The target was a PilZ domain-containing protein from Leptospira.

Target sequence: MSGSPDKQPRSHRYHPGVYADYIIQIEFGLITLHAKIGNISETGICLILNGEDLNMTESVYGSVIEKKSGKRIEFEGDIIWVGEETIDDKIRFVYGLKFREPLILTESLVLINLSLQDP

Starting nanobody, numbered sequentially along the chain: QVQLQESGGGLEQAGDSLRLSCAASGLTSSIRQEGWFRQAPGKEREFVAYILTSNGSTYYTNSVKGRFTISRDNAKNTVYLQMNSLKPEDTAVYYCARGREWYKDPAEEYYDYWGQGTQVTVSS

Co-folded model of the target and the binder:
Amino acid sequence: MSGSPDKQPRSHRYHPGVYADYIIQIEFGLITLHAKIGNISETGICLILNGEDLNMTESVYGSVIEKKSGKRIEFEGDIIWVGEETIDDKIRFVYGLKFREPLILTESLVLINLSLQDP
Amino acid sequence: QVQLQESGGGLEQAGDSLRLSCAASGLTSSIRQEGWFRQAPGKEREFVAYILTSNGSTYYTNSVKGRFTISRDNAKNTVYLQMNSLKPEDTAVYYCARGREWYKDPAEEYYDYWGQGTQVTVSS
């Protein structure tokens, strides 16, 4: 699985359980939405939502928030793919975003990602 | 199970217009994008246009912008390609396609269902 937008595979690999200490807060007009991390890199993020709430033609503005510390990383990104998955008998909507500016990931996110790498 | 059938191809003169249709049957699954591709003699199949099922947004390859319009009739489950100001280089077999996932940068591997193709020939 590559993080590059022009190399997105048909099946996306995501790991929501290993990112359980993080939440995503998305600003959507006057409404705040929450999402889970499917995967994240310096160049993009896979968001997991319960509803198909994001407009594919608009920029997404939000924050990656570590629950314990409250540390947050703000991002702005563009949706480059959309799909859906059935998880625990519920439909989940999956969005691939490319960040407009690369993010500097927290140390814990870097360590999580290193633990997921295939040799 | 989805089946796609193109129609409307034919022989035209440069400068003429033609409308292609793509009717779908058996489709009840979540389709996020619908598009047209074309393959000219001796060339690889190339992207022409797509339309999003969610909001109707469209995207076109540069060589057809301003001349071709993709549109959708939801009631008939049919996608159209209006081709104006035809040029000899538009000569190709045109294929419609549908994808269950949407990808901003189109490629044929992102489409799950394909029609058989319809020939468009434009003479000078």
């Amino acid at each position: 699985m590559s993080g590059s937008p022009d190399k997105q595979p048909r099946s996306h690999r995501y790991h929501p359980g290993v990112y359980a200490d993080y939440i995503i807060q998305i600003e959507f007009g006057l409404i705040t939405l929450h999402a889970k991390i499917g995967n994240i890199s310096e160049t993009g993020i896979c968001l997991i939502l319960n509803g198909e709430d994001l407009n594919m033609t608009e920029s997404v503005y939000g924050s990656v928030i570590e629950k314990k510390s409250g540390k947050r990383i703000e991002f702005e990104g563009d949706i480059i793919w959309v799909g859906e998955e059935t998880i625990d008998d519920k439909i989940r909507f999956v969005y691939g975003l490319k960040f407009r500016e690369p993010l500097i990931l927290t140390e814990s996110l870097v360590l999580i990602n290193l633990s997921l790498q295939d040799p | 199970q989805v089946q796609l059938q193109e129609s409307g191809g034919g022989l035209e003169q440069a400068g003429d217009s033609l409308r292609l249709s793509c009717a779908a049957s058996g489709l009840t699954s979540s389709i996020r994008q619908e598009g047209w591709f074309r393959q000219a003699p001796g060339k690889e199949r190339e992207f022409v246009a797509y339309i999003l099922t969610s909001n109707g947004s469209t995207y076109y390859t540069n060589s057809v912008k301003g001349r071709f319009t993709i549109s959708r009739d939801n009631a008939k489950n049919t996608v159209y390609l209006q081709m104006n100001s035809l040029k000899p280089e538009d000569t190709a077999v045109y294929y419609c396609a549908r994808g269950r996932e949407w990808y901003k940068d189109p490629a044929e591997e992102y489409y799950d269902y394909w029609g058989q193709g319809t020939q468009v020939t434009v003479s000078s």

All structures and binding outcomes here came from computation rather than experiment.

## Variant 1

The binder changes were Arg32 to Gly, Tyr103 to Pro and Tyr110 to Leu. In CDR1, Arg32 had formed salt bridges with target Glu52 and Glu84. In CDR3, Tyr103 had rested against target Trp81, and Tyr110 had made a backbone hydrogen bond to target Arg10.

The changes compromised predicted affinity relative to the start. No reliable pose emerged, so lost charge pairing and aromatic packing were only plausible explanations.

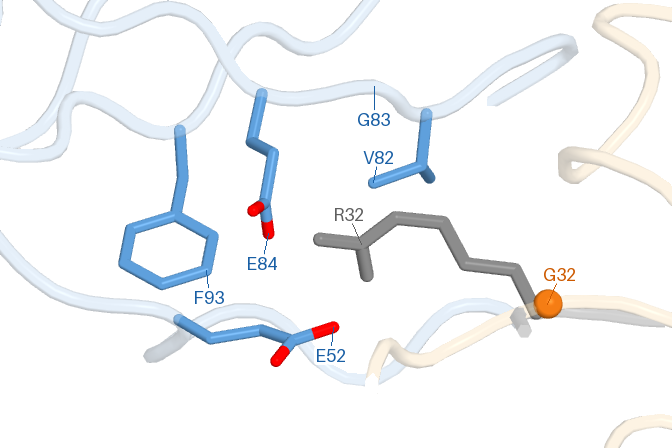
Arg32 to Gly overlaid on the earlier pose near target Glu52 and Glu84, with the old side chain gray, the new orange and the target blue. Each close-up shows one of several predicted models, with close polar atoms joined by dashes; the text goes by what most predictions agree on, which may be fewer bonds.

## Variant 2

CDR3 received Glu101 to Leu, Trp102 to Tyr and Asp112 to Trp. Both acids had paired with target Arg10, while Trp102 had covered target Met56 and the strand from Ile79 to Val82.

Per the model, these changes probably lowered affinity. The binder could not be placed confidently, perhaps because of the smaller ring at 102 or the missing salt bridges.

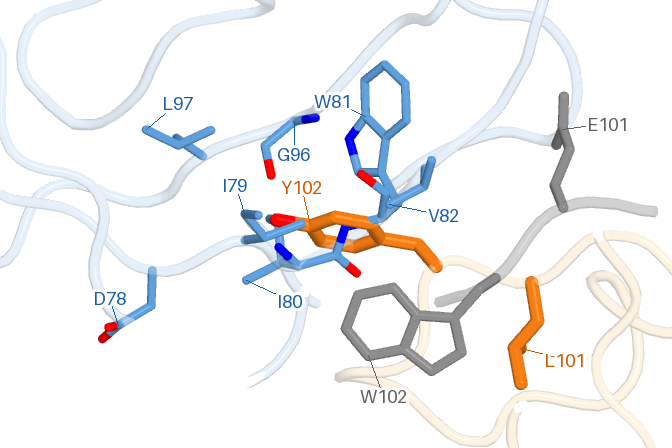
Trp102 to Tyr and Glu101 to Leu overlaid on the earlier pose near target Ile79 to Val82.

## Variant 3

This variant combined Ser54 to Val, Asp105 to Glu and Tyr110 to Phe. Ser54 in CDR2 had grazed target Met56, Asp105 had lacked a steady partner, and Tyr110 had bonded to target Arg10.

From what the model said, binding was likely about the same, and the start remained the running best. Val54 met target Asn55, while Glu105 and Phe110 made no lasting contact. As the pose shifted, binder Arg32 traded target Glu52 and Glu84 for Asp53, so gains and losses may have balanced.

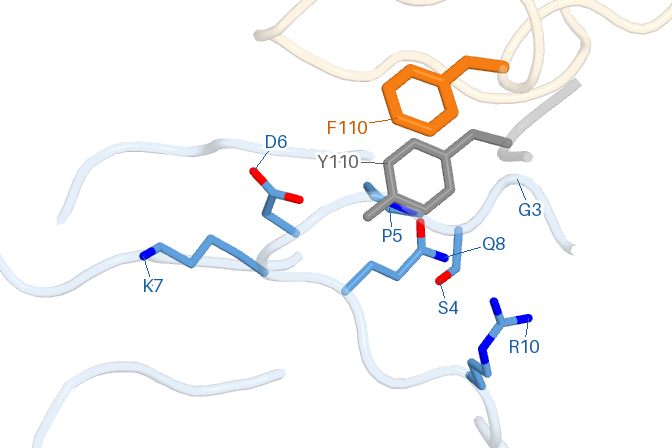
Tyr110 to Phe near target Gln8 and Arg10.

## Variant 4

The changes were Ser57 to Lys, Glu101 to Tyr and Tyr110 to Asn. Ser57 in CDR2 had brushed target Thr57, and the other two had engaged target Arg10.

Compared with the running best, they produced far tighter predicted binding, and all three were carried forward. In a shifted pose, Tyr101 lay against target Trp81, Val82, Gly83, Glu85 and Val94 and hydrogen-bonded to Glu85, which also paired with binder Arg100. Lys57 and Asn110 had no steady partners. A ring covering the strands with its hydroxyl anchored plausibly helped, although that change was not isolated.

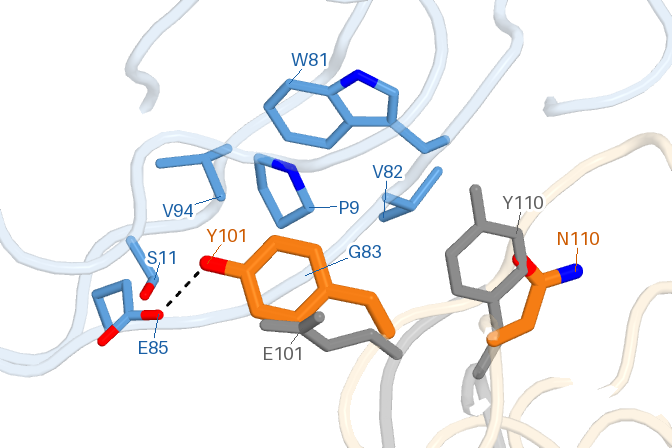
Glu101 to Tyr and Tyr110 to Asn, with target Trp81, Glu85 and Val94.

## Variant 5

Next came Arg32 to Gln, Tyr101 to Leu and Tyr103 to Arg. On the target, Arg32 had paired with Glu52 and Glu84, Tyr101 had covered the strands, and Tyr103 had touched Trp81.

Modeling suggested that the binder lost much of its affinity. There was no dependable pose, possibly because a charge and two rings disappeared together.

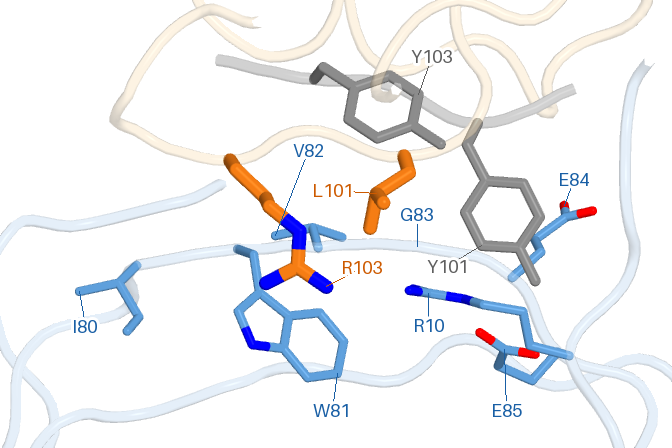
Tyr101 to Leu and Tyr103 to Arg near target Trp81 and Glu85.

## Variant 6

This variant carried Ser54 to Asp, Tyr101 to His and Lys104 to Ile. Ser54 had lacked steady contact, Tyr101 had bonded to target Glu85, and Lys104 had held target Ile80 through packing and a backbone-to-backbone hydrogen bond.

With these swapped in, the design ended up a far weaker predicted binder. Its placement was uncertain, but histidine may have been too short to replace tyrosine.

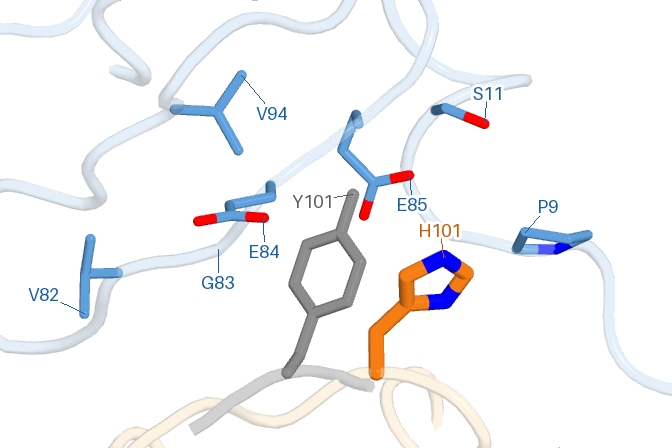
Tyr101 to His near target Glu85 and Val94.

## Variant 7

The changes were Leu52 to Tyr, Tyr101 to Leu and Tyr103 to Phe. Leu52 in CDR2 had skimmed target Met56, and both tyrosines had contacted target Trp81.

They severely compromised predicted affinity. Phe103 kept Trp81 and Tyr52 grazed target Val82. Leu101 touched target Pro9, Val82 and Gly83 but missed Trp81, Glu85 and Val94. The shifted pose also broke two salt bridges, from binder Arg32 to target Glu52 and binder Arg100 to target Glu85. Reduced coverage and polar bonding probably both contributed.

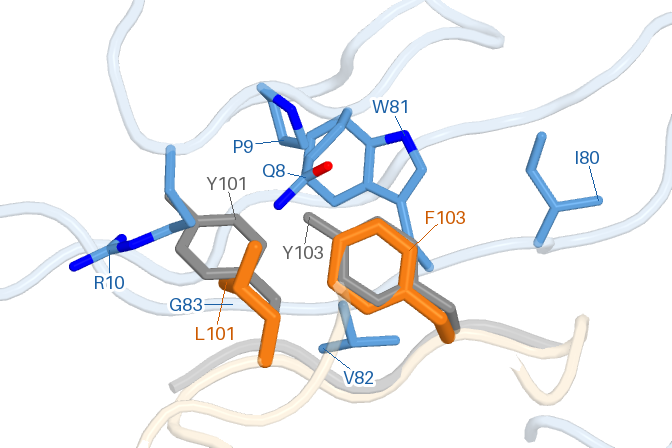
Tyr101 to Leu and Tyr103 to Phe near target Pro9, Trp81 and Val82.

## Variant 8

CDR3 received Arg100 to Asn, Tyr101 to His and Lys104 to Trp. The first two had engaged target Glu85, and Lys104 had lain against target Ile80.

Per the model, this probably lowered affinity sharply. No trustworthy pose was found, though replacing both partners of Glu85 could have been costly.

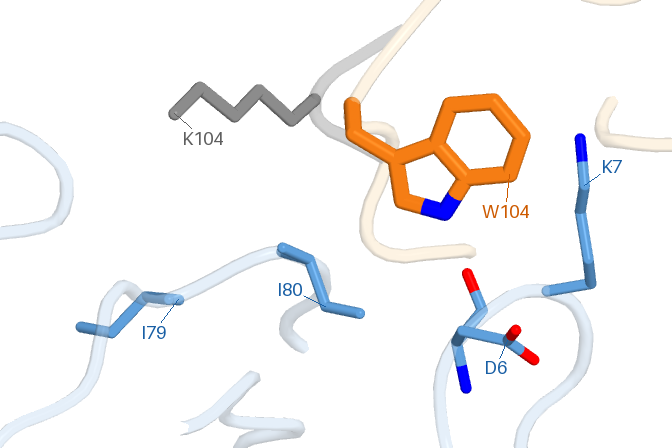
Lys104 to Trp overlaid on the earlier pose near target Ile79 and Ile80.

## Variant 9

The binder changes were Arg32 to Tyr, Asn55 to Trp and Tyr103 to Thr. Arg32 had bridged target Glu52 and Glu84, Asn55 in CDR2 had lacked a stable partner, and Tyr103 had leaned on target Trp81.

From what the model said, binding likely diminished greatly. The pose was unresolved, leaving lost charge, lost packing and added bulk as possible causes.

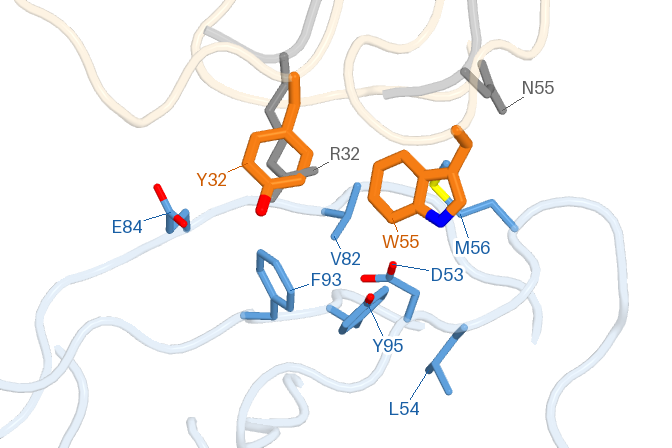
Binder Arg32 to Tyr and Asn55 to Trp near target Met56, Val82 and Glu84.

## Variant 10

This variant combined Ser30 to Arg in CDR1 with Leu52 to Arg and Ser54 to Thr in CDR2. Ser30 had brushed target Glu84, Leu52 had grazed target Met56, and Ser54 had made no steady contact.

Against the running best, these produced far tighter predicted binding, and all three were carried forward. Arg30 paired with target Glu52 and Glu84, and Arg52 hydrogen-bonded to the backbone of target Asn55. Binder Asn55 settled against target Met56, which Thr54 lightly touched.

The shift separated binder Arg32, Arg100 and Trp102 from target Glu52, Glu85 and Met56, respectively. Long, positive side chains reaching acids and exposed backbone plausibly outweighed those losses.

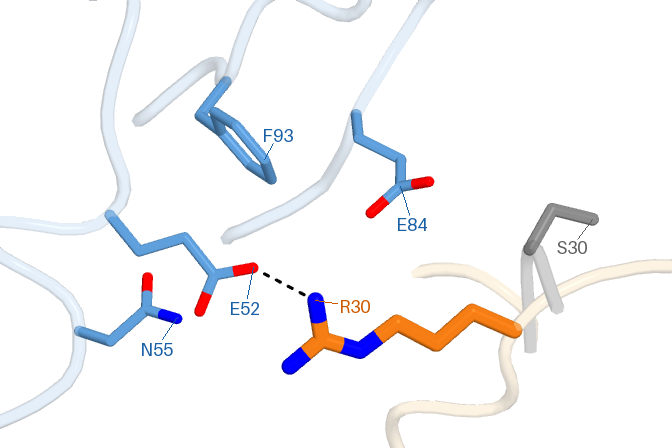
Ser30 to Arg near target Glu52 and Glu84.

## Variant 11

The changes were Tyr101 to Asp, Trp102 to Ile and Tyr103 to Ser. All three rings had contacted target Trp81, and Tyr101 had by now also reached target His12 and Tyr14.

Modeling suggested a large loss of affinity. No convincing pose remained, consistent with removing the aromatic core of the interface.

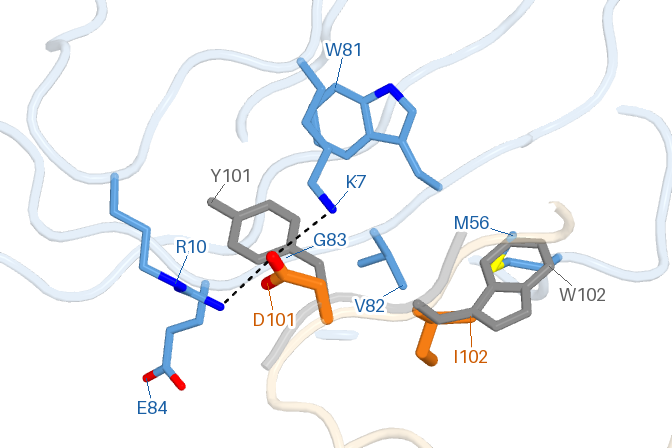
Tyr101 to Asp and Trp102 to Ile near target Trp81 and Val82.

## Variant 12

This variant carried Arg30 to Ser, Arg52 to Leu and Tyr101 to Val. On the target, Arg30 had bound Glu52 and Glu84, Arg52 the Asn55 backbone, and Tyr101 both Tyr14 and Glu85.

These swaps left a far weaker predicted binder. Ser30 only grazed Glu84, and Val101 touched only target Trp81. Leu52 and Trp102 packed against target Met56, apparently too little compensation.

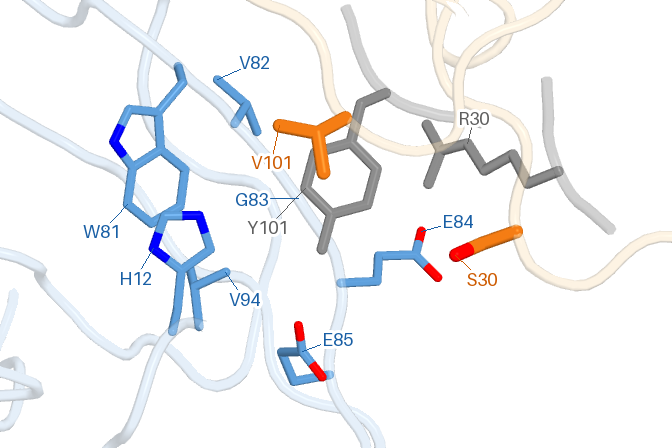
Tyr101 to Val and Arg30 to Ser near target Trp81 and Glu84.

## Variant 13

Next came Arg30 to Ser, Thr54 to Ser and Tyr101 to Glu. Arg30 had bridged target Glu52 and Glu84, Thr54 had skimmed target Met56, and Tyr101 had bonded to target Tyr14 and Glu85.

The changes badly compromised predicted affinity. Ser54 gained a hydrogen bond to the backbone of target Asn55, but Ser30 hardly reached Glu84 and Glu101 sat close to Glu85. Repulsion probably compounded the lost packing and salt bridges.

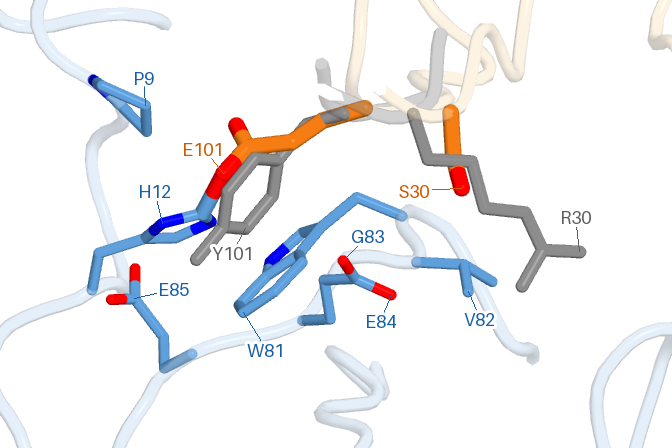
Tyr101 to Glu and Arg30 to Ser near target Glu84 and Glu85.

## Variant 14

The changes were Arg52 to Ile, Tyr101 to Leu and Tyr103 to Phe. Arg52 had bonded to the backbone of target Asn55, and both tyrosines had rested on target Trp81.

Per the model, affinity probably fell steeply. Phe103 again kept Trp81, but Leu101 contacted only target Gly83 and Ile52 just brushed target Met56. Binder Arg30 also lost target Glu84. The aliphatic replacements, lacking side-chain hydrogen bonds, may have let the pose slip.

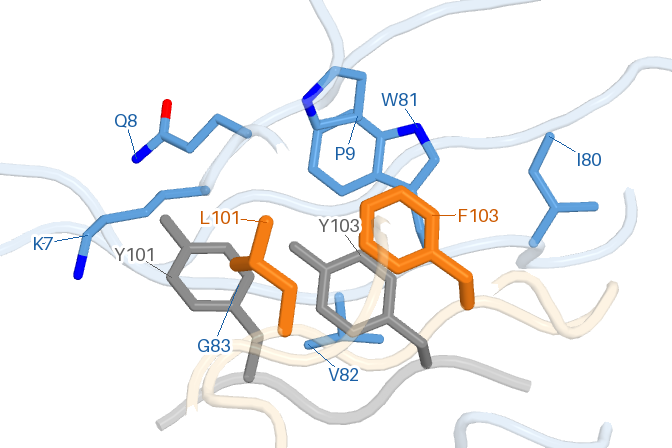
Tyr101 to Leu and Tyr103 to Phe near target Trp81 and Gly83.

## Variant 15

This variant combined Arg30 to Gln, Arg32 to Asn and Tyr101 to Asp. Both arginines had paired with target Glu84, and Tyr101 had bonded to neighboring Glu85.

From what the model said, binding was likely far weaker. No pose was reliable, but removing two positive charges and adding a negative one presumably suited this acidic surface poorly.

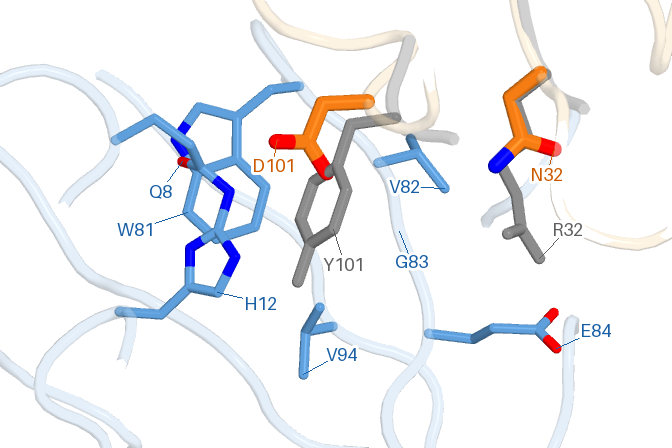
Tyr101 to Asp and Arg32 to Asn overlaid on the earlier pose near target Val82 and Glu84.

## Variant 16

The changes were Arg32 to Ser, Thr54 to Asp and Trp102 to Leu. On the target, Arg32 had spanned Val82 to Glu84, Thr54 had grazed Met56, and Trp102 had covered Ile79 to Val82.

Compared with the running best, they produced far looser predicted binding. Ser32 and Asp54 had no steady partners, and Leu102 kept only its packing and backbone bond with target Val82. In the shifted pose, binder Arg30 lost target Glu52 and binder Arg52 lost its hydrogen bond. New contacts from binder Ile31 and Arg100 apparently could not compensate.

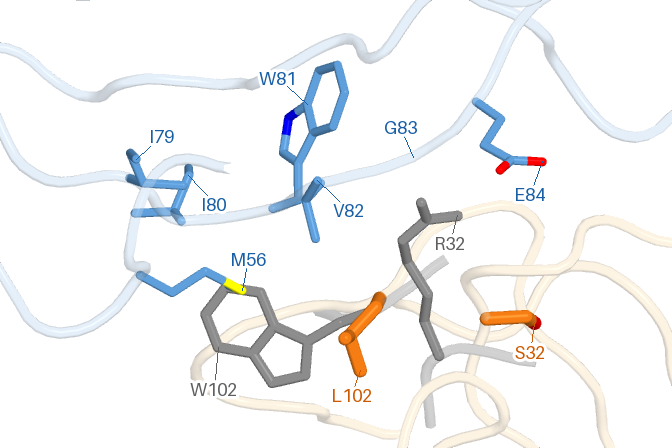
Trp102 to Leu and Arg32 to Ser near target Ile79 to Glu84.

## What the predictions favored

Variant 10 was the best overall, with far stronger predicted binding than the start. It carried Ser30 to Arg, Leu52 to Arg, Ser54 to Thr, Ser57 to Lys, Glu101 to Tyr and Tyr110 to Asn.

Final sequence: QVQLQESGGGLEQAGDSLRLSCAASGLTSRIRQEGWFRQAPGKEREFVAYIRTTNGKTYYTNSVKGRFTISRDNAKNTVYLQMNSLKPEDTAVYYCARGRYWYKDPAEENYDYWGQGTQVTVSS

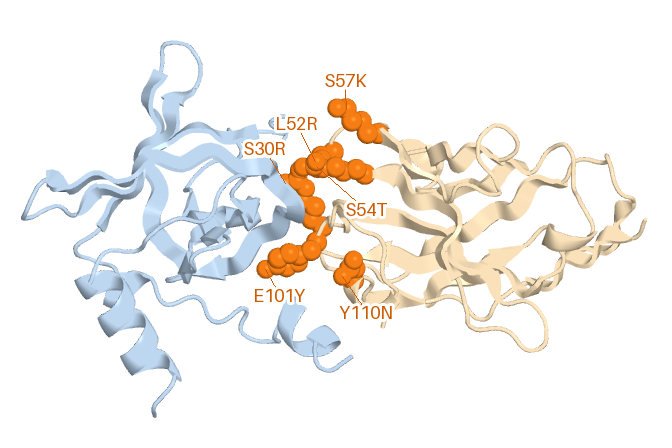
The final complex, with the target pale blue, the binder pale orange and changed side chains as orange spheres.

The predictions favored an aromatic CDR3 along the target's strands. Tyr101 supplied broad packing and hydrogen bonds to target Tyr14 and Glu85, Trp102 covered target Ile79 to Val82, and a ring at 103 met target Trp81. Backbone bonds joined binder positions 102 and 104 to target Val82 and Ile80.

Around that core, they favored long, positive side chains: Arg30 and Arg32 at the target's Glu52 and Glu84 patch, Arg52 at its Asn55 backbone, and Lys57, which paired with its Glu58 in the final complex.

Because changes always came in groups, individual preferences remained inferences. With that caveat, the predictions argued against smaller or acidic residues at binder position 101, shrinking Trp102, removing the ring at 103, and stripping positive charge from CDR1.